# Antibody Fv replacements against RNA polymerase subunit sigma-70

Target, RNA polymerase subunit sigma-70: MDKKLLSDYIDACAMVKETEQEIKKLKQKKIKIAEGVVKGSNPEFPYQPRNFHIHGTEFGYADDMNLRRKEKVLEERKKRAEEIKTQTEEWMNSIPLRMQRIVKYKIFEGLSWEETAGRLGRKANGDSLRMEFHNFMKKIK

Starting Fv, numbered sequentially along each chain: VH: QVQLVETGGGLVQPGGSLRLSCEASEIPFDDDTMTWVRQAPGKGLEWVSLIRISGFSLLSDSLKGRFTVSRDNSKNTMNLEMNSLRAGDTAVYYCARGDLFGPLLSNVWGQGTTVTVSS VL: AIQLTQSPSSLSASVGDRVTITCQATHDLSAELNWYQQKPGKAPKLLIYDASNLQTGVPSRFSGSGFGTTFTFTISSLQPEDIATYFCHQQNRVRAIFGPGTKVEIK

Every structure and outcome here reflects how a structure prediction model sees the interface, and none is a laboratory measurement.

## Round 1: heavy-chain S54D and D99E, light-chain Y49F

Heavy-chain S54 in CDR-H2 grazes target K4 and D8, and D99 in CDR-H3 forms a salt bridge with target R130. Light-chain framework Y49 lies against target D127 and hydrogen-bonds to it.

Predicted affinity is lower, so the starting design remains the baseline. The model cannot place the variant reliably. Losing the tyrosine hydroxyl or adding an acid near target D8 could be responsible, but neither is tested alone.

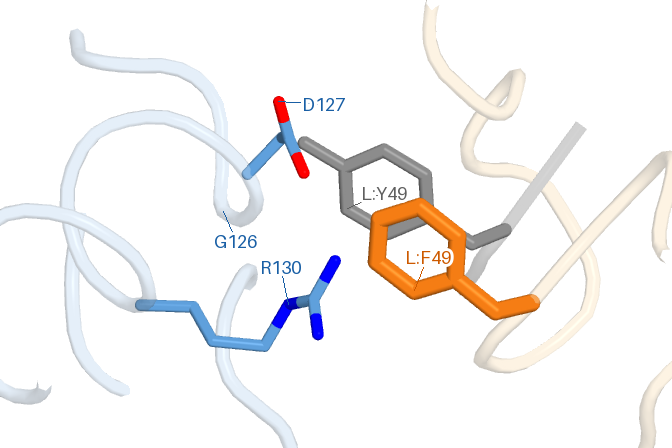
Light-chain Y49F near target G126, D127 and R130, with the old side chain gray, the new one orange and target residues blue. Each close-up shows one of several predicted models, with close polar atoms joined by dashes; the description keeps to bonds found in a majority of the models.

## Round 2: heavy-chain D99R, light-chain S30K and R95H

Heavy-chain D99 pairs with target R130. Light-chain S30 in CDR-L1 hydrogen-bonds to target E115, and R95 in CDR-L3 forms a salt bridge with target E18.

The result is a predicted loss, and the baseline stays. No dependable pose emerges. Charge is a plausible cause, since arginine would repel target R130 and a mostly neutral histidine would pair poorly with target E18.

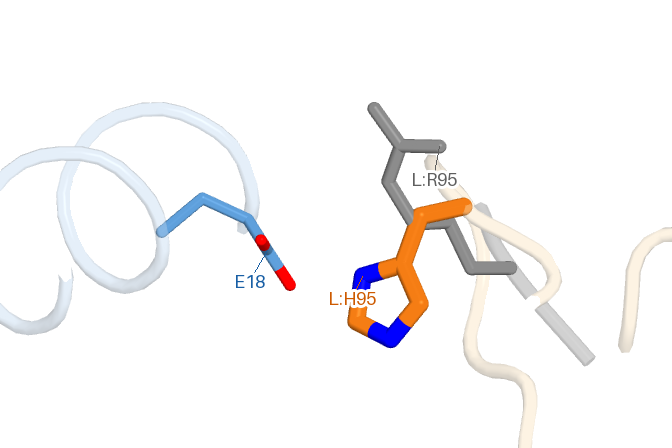
Light-chain R95H beside target E18.

## Round 3: heavy-chain S54A, light-chain S30T and D50E

Heavy-chain S54 skims target K4 and D8. Light-chain S30 hydrogen-bonds to target E115, while D50 in CDR-L2 just reaches target W113.

Predicted affinity is about the same, and the replacements are not kept. Heavy-chain A54 rests against target K4. The longer light-chain E50 forms a salt bridge with target K106, touches S112 and hydrogen-bonds to the W113 backbone. Light-chain T30 loses the bond to target E115, so gains and losses may cancel.

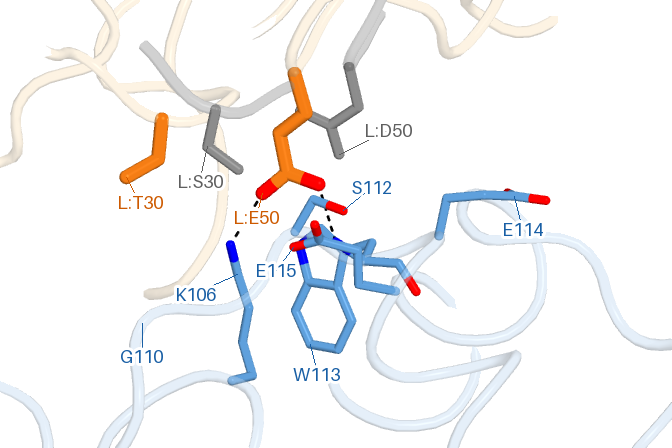
Light-chain D50E and S30T with target K106, G110, S112, W113, E114 and E115.

## Round 4: heavy-chain P28A, T33S and S106D

Heavy-chain P28 and T33 sit in CDR-H1, and S106 in CDR-H3. None consistently touches the target.

By the model, this variant is more likely to bind, and it becomes the baseline. The new residues make no lasting contact either. Heavy-chain L100 gains contact with target L6, while heavy-chain D31 loses its salt bridge to target K3. These contacts do not explain the gain.

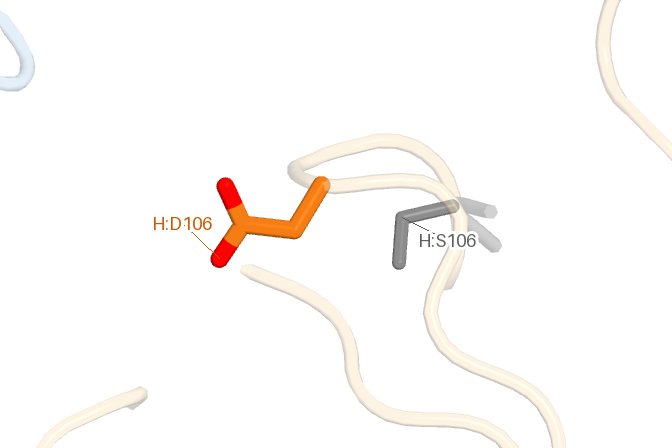
Heavy-chain S106D, with the old binder laid onto the new pose and no target residue close enough to draw.

## Round 5: light-chain Q91E

Light-chain Q91 in CDR-L3 has no regular contact with the target.

Adding the charge gives a predicted gain, and E91 joins the baseline. It too stays clear of the target. Heavy-chain L100 and F101 now meet target K3, and F101 also gains target L6 while leaving K106 and W113. The effect appears indirect, perhaps through the seating of CDR-H3.

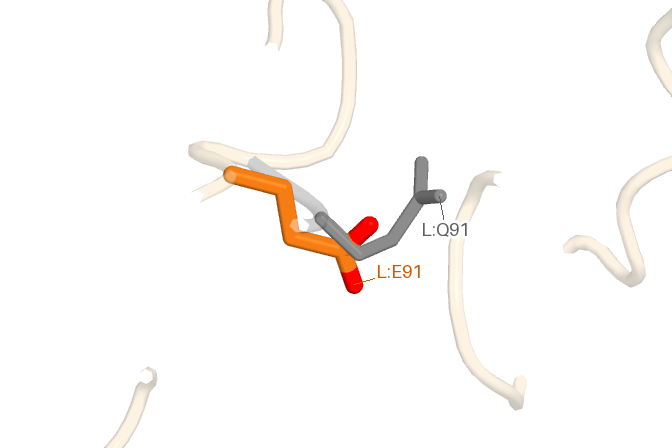
Light-chain Q91E, with no target residue close enough to draw.

## Round 6: heavy-chain R52T, F56Y and G102W

In CDR-H2, heavy-chain R52 forms a salt bridge with target D11, and F56 lies across target D11 and M15. Heavy-chain G102 in CDR-H3 brushes target R130.

The model finds this variant less likely to bind, and it is dropped. Heavy-chain T52 hydrogen-bonds to target D11, Y56 adds target A14 and a hydrogen bond to E18, and W102 covers target R130, M131 and H134. However, the Fv moves, and heavy-chain L100 and F101 lose their newly gained contacts. The added surface may not repay that disruption and the lost salt bridge.

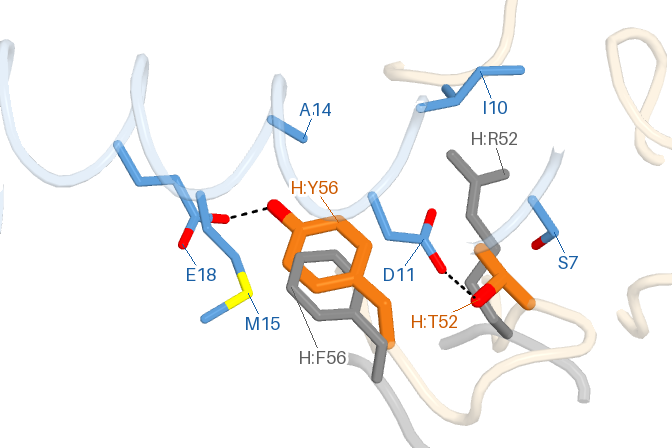
Heavy-chain F56Y and R52T with target S7, I10, D11, A14, M15 and E18.

## Round 7: heavy-chain A28P and I53A, light-chain R93Y

Heavy-chain A28, which returns to proline, and I53 in CDR-H2 have no consistent target contacts. Light-chain R93 in CDR-L3 leans on target I10 and I107 and hydrogen-bonds to the K106 backbone.

Predicted affinity is higher, and all three replacements enter the baseline. Light-chain Y93 lies against target K106 and hydrogen-bonds to it, while heavy-chain A53 grazes target K4. As the Fv repositions, heavy-chain D31 regains target K3 and D99 bonds to target H134, although F101 loses its backbone bond to target W113. A neutral ring may suit the neighborhood of a lysine better than arginine does, but its contribution is not isolated.

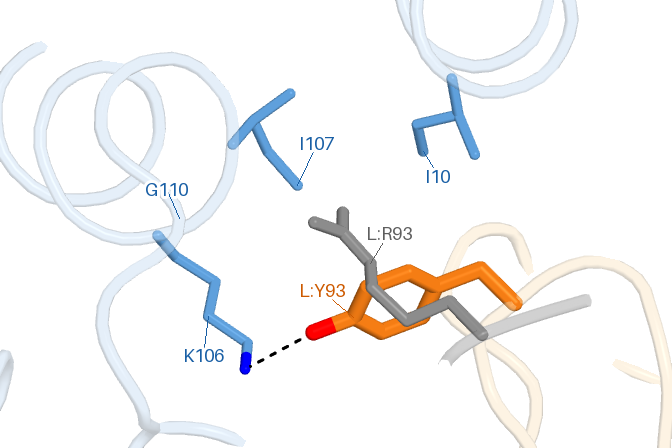
Light-chain R93Y with target I10, K106, I107 and G110.

## Round 8: heavy-chain G102N

Heavy-chain G102 has no lasting target contact in this baseline.

The replacement brings a predicted loss and is set aside. N102 only skims target W113. Light-chain E32 and D50 lose contacts with target R130, and heavy-chain L105 leaves target H134. In this setting, the amide seems to disturb its neighbors without finding a partner.

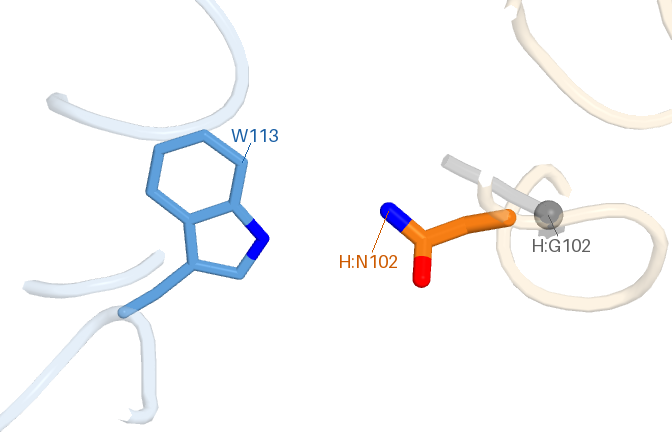
Heavy-chain G102N near target W113.

## Round 9: heavy-chain F101Y

Heavy-chain F101 in CDR-H3 nestles among target L6, I10, I107 and F133.

Predicted affinity is far lower, so phenylalanine stays. Y101 keeps target I10 and F133, adds M137 and makes a backbone hydrogen bond to W113, but leaves L6 and I107. The Fv shifts, costing heavy-chain D106 the salt bridge it has by now formed with target K138. This hydrophobic pocket probably accommodates a hydroxyl poorly.

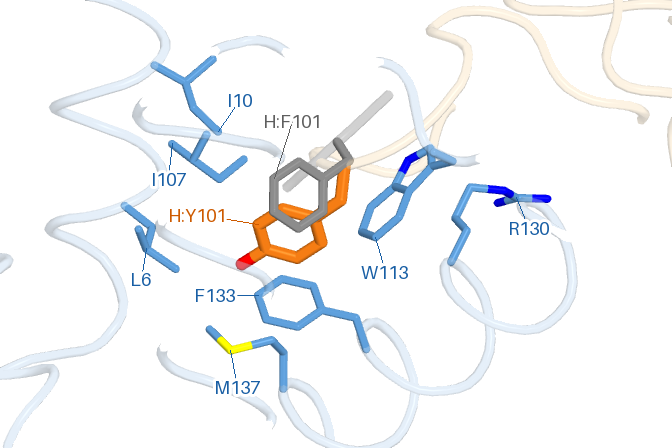
Heavy-chain F101Y with target L6, I10, I107, W113, R130, F133 and M137.

## Round 10: heavy-chain F56Y

Heavy-chain F56 rests on target D11 and M15.

With this replacement alone, the Fv is much less likely to bind, by the model, and the baseline holds. The variant has no reliable pose, so contacts cannot explain the loss. Tyrosine reached target E18 in round 6, also a predicted loss, which suggests that its hydroxyl offers little advantage here.

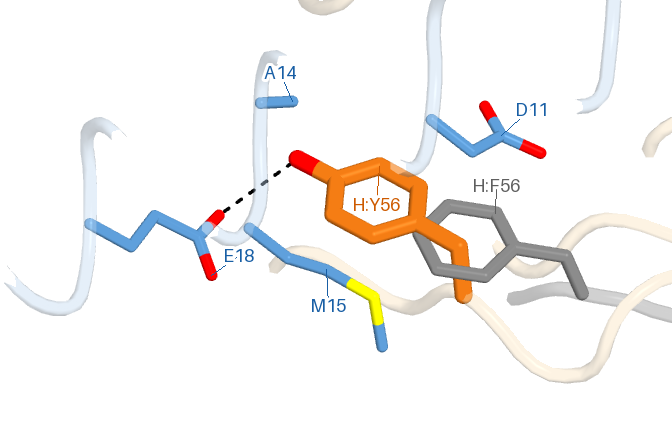
Heavy-chain F56Y with target D11, A14, M15 and E18.

## Round 11: heavy-chain S33T and G102N, light-chain E91Q

Heavy-chain S33 and light-chain E91 revert to their starting residues. Like heavy-chain G102, neither regularly touches the target.

A large predicted loss follows, and nothing is carried forward. Heavy-chain N102 meets target R130, while the reverted residues remain out of contact. In the altered pose, heavy-chain D106 trades target K138 for R130, and D99 and L105 lose target H134. The drop exceeds that of G102N alone, suggesting that at least one reversion removes indirect support.

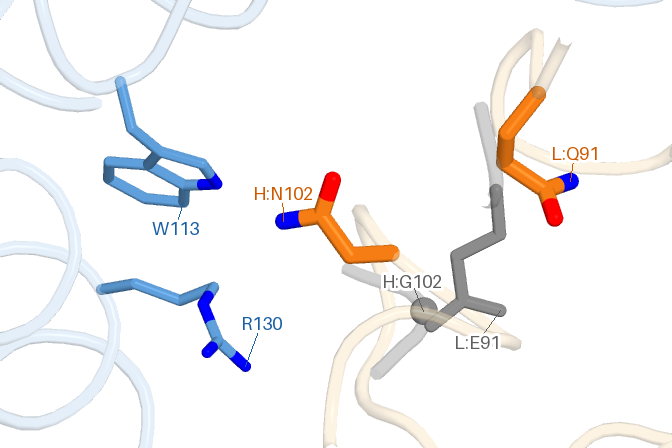
Heavy-chain G102N and light-chain E91Q with target W113 and R130.

## Round 12: heavy-chain S54A and L58V, light-chain Y93P

In CDR-H2, heavy-chain S54 and L58 lightly touch target D8 and E18, respectively. Light-chain Y93 contacts and hydrogen-bonds to target K106.

Predicted affinity falls sharply, leaving the baseline in place. The model settles on no trustworthy pose. Proline is a reasonable suspect, because it removes the phenol and constrains CDR-L3, whereas S54A was part of a neutral set in round 3. L58V could also contribute.

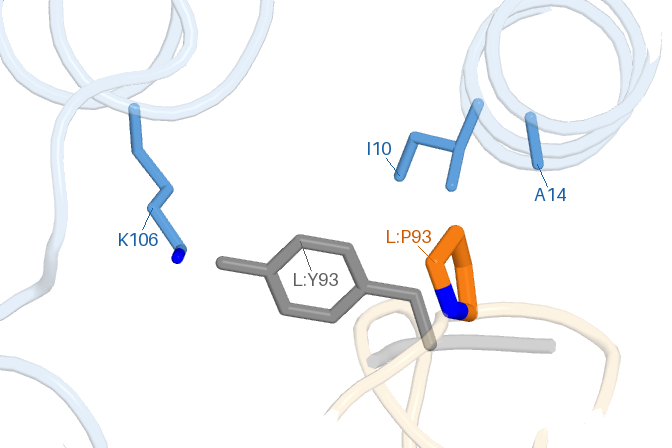
Light-chain Y93P with target I10, A14 and K106.

## Round 13: heavy-chain D30G and F56G, light-chain Y49A

Heavy-chain D30 in CDR-H1 makes a backbone hydrogen bond to target K4, and F56 covers target D11 and M15. Light-chain Y49 now lies against target S128 and M131, hydrogen-bonding to S128.

This variant is far less likely to bind, by the model, and is discarded. Its placement is too uncertain to read contacts. Removing the aromatic rings probably strips away useful packing, and the glycines may loosen their loops.

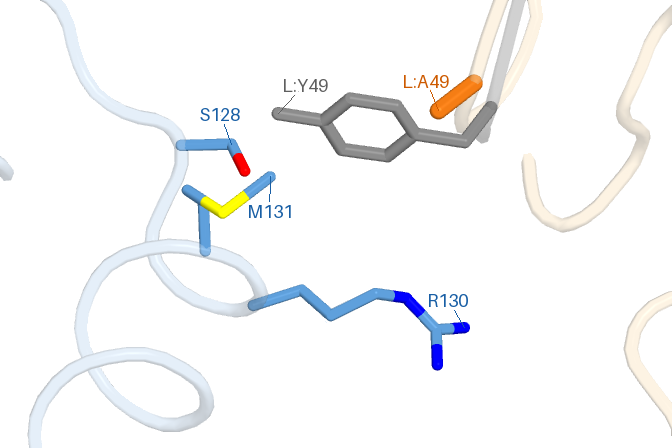
Light-chain Y49A with target S128, R130 and M131, the variant laid onto the earlier design's pose.

## Round 14: heavy-chain G102N and N107S, light-chain Y49L

Heavy-chain G102 and N107, both in CDR-H3, lack consistent target contacts. Light-chain Y49 touches target M131 and hydrogen-bonds to S128.

The combination is a predicted gain and becomes the baseline. Heavy-chain N102 now hydrogen-bonds to target R130 and H134, while S107 stays out of contact. Light-chain L49 fits against target R130 and M131. Elsewhere, heavy-chain K64 gains a salt bridge to target E18, and F101 leaves target F133. Since G102N alone was a predicted loss, its value appears to depend on context. The smaller leucine may let it reach its partners, though N107S could also matter.

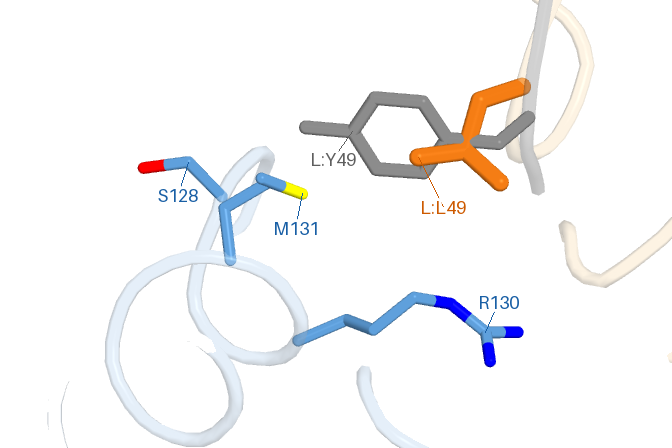
Light-chain Y49L with target S128, R130 and M131.

## The resulting design

The round 14 design is the best overall, with a confidently modelled interface and far higher predicted affinity than the start. It carries heavy-chain T33S, I53A, G102N, S106D and N107S, and light-chain Y49L, Q91E and R93Y.

Its sequence: VH: QVQLVETGGGLVQPGGSLRLSCEASEIPFDDDSMTWVRQAPGKGLEWVSLIRASGFSLLSDSLKGRFTVSRDNSKNTMNLEMNSLRAGDTAVYYCARGDLFNPLLDSVWGQGTTVTVSS VL: AIQLTQSPSSLSASVGDRVTITCQATHDLSAELNWYQQKPGKAPKLLILDASNLQTGVPSRFSGSGFGTTFTFTISSLQPEDIATYFCHQENYVRAIFGPGTKVEIK

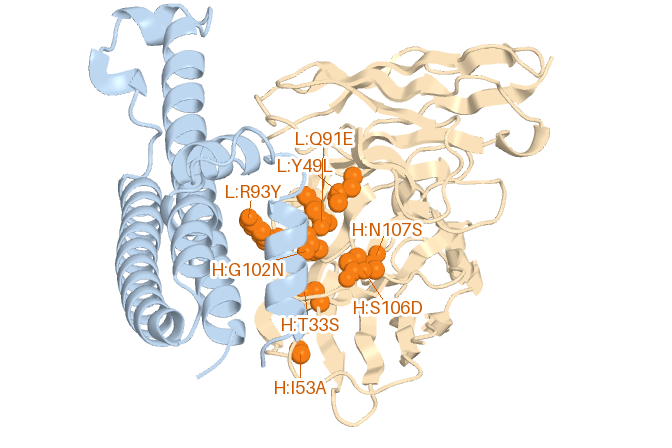
The whole final complex, with the target pale blue, the binder pale orange and side chains that differ from the start as orange spheres.

## What this target wants from a binder

The predictions favor hydrophobic side chains against the target's helices. The clearest cases are phenylalanine at heavy-chain 101, against target L6, I10 and M137, and at heavy-chain 56, over target D11 and M15. Light-chain Y93 covers target I10 and I107, and light-chain L49 meets target R130 and M131.

Around these, the favored design matches charges. Heavy-chain D31 and D106 pair with target K3 and K138, light-chain E32 with target K106 and R130, and light-chain D50 with target R130. Heavy-chain R52 pairs with target D11, and K64 with target E18 and E22. Heavy-chain D99 and N102 hydrogen-bond to target H134, though N102 is favored only alongside heavy-chain S107 and light-chain L49. Light-chain E91 brings a predicted gain without touching the target.

The predictions argue most directly against tyrosine at heavy-chain 56 or 101. From combined replacements, they also caution against arginine at heavy-chain 99, proline at light-chain 93, and very small residues at heavy-chain 56 or light-chain 49.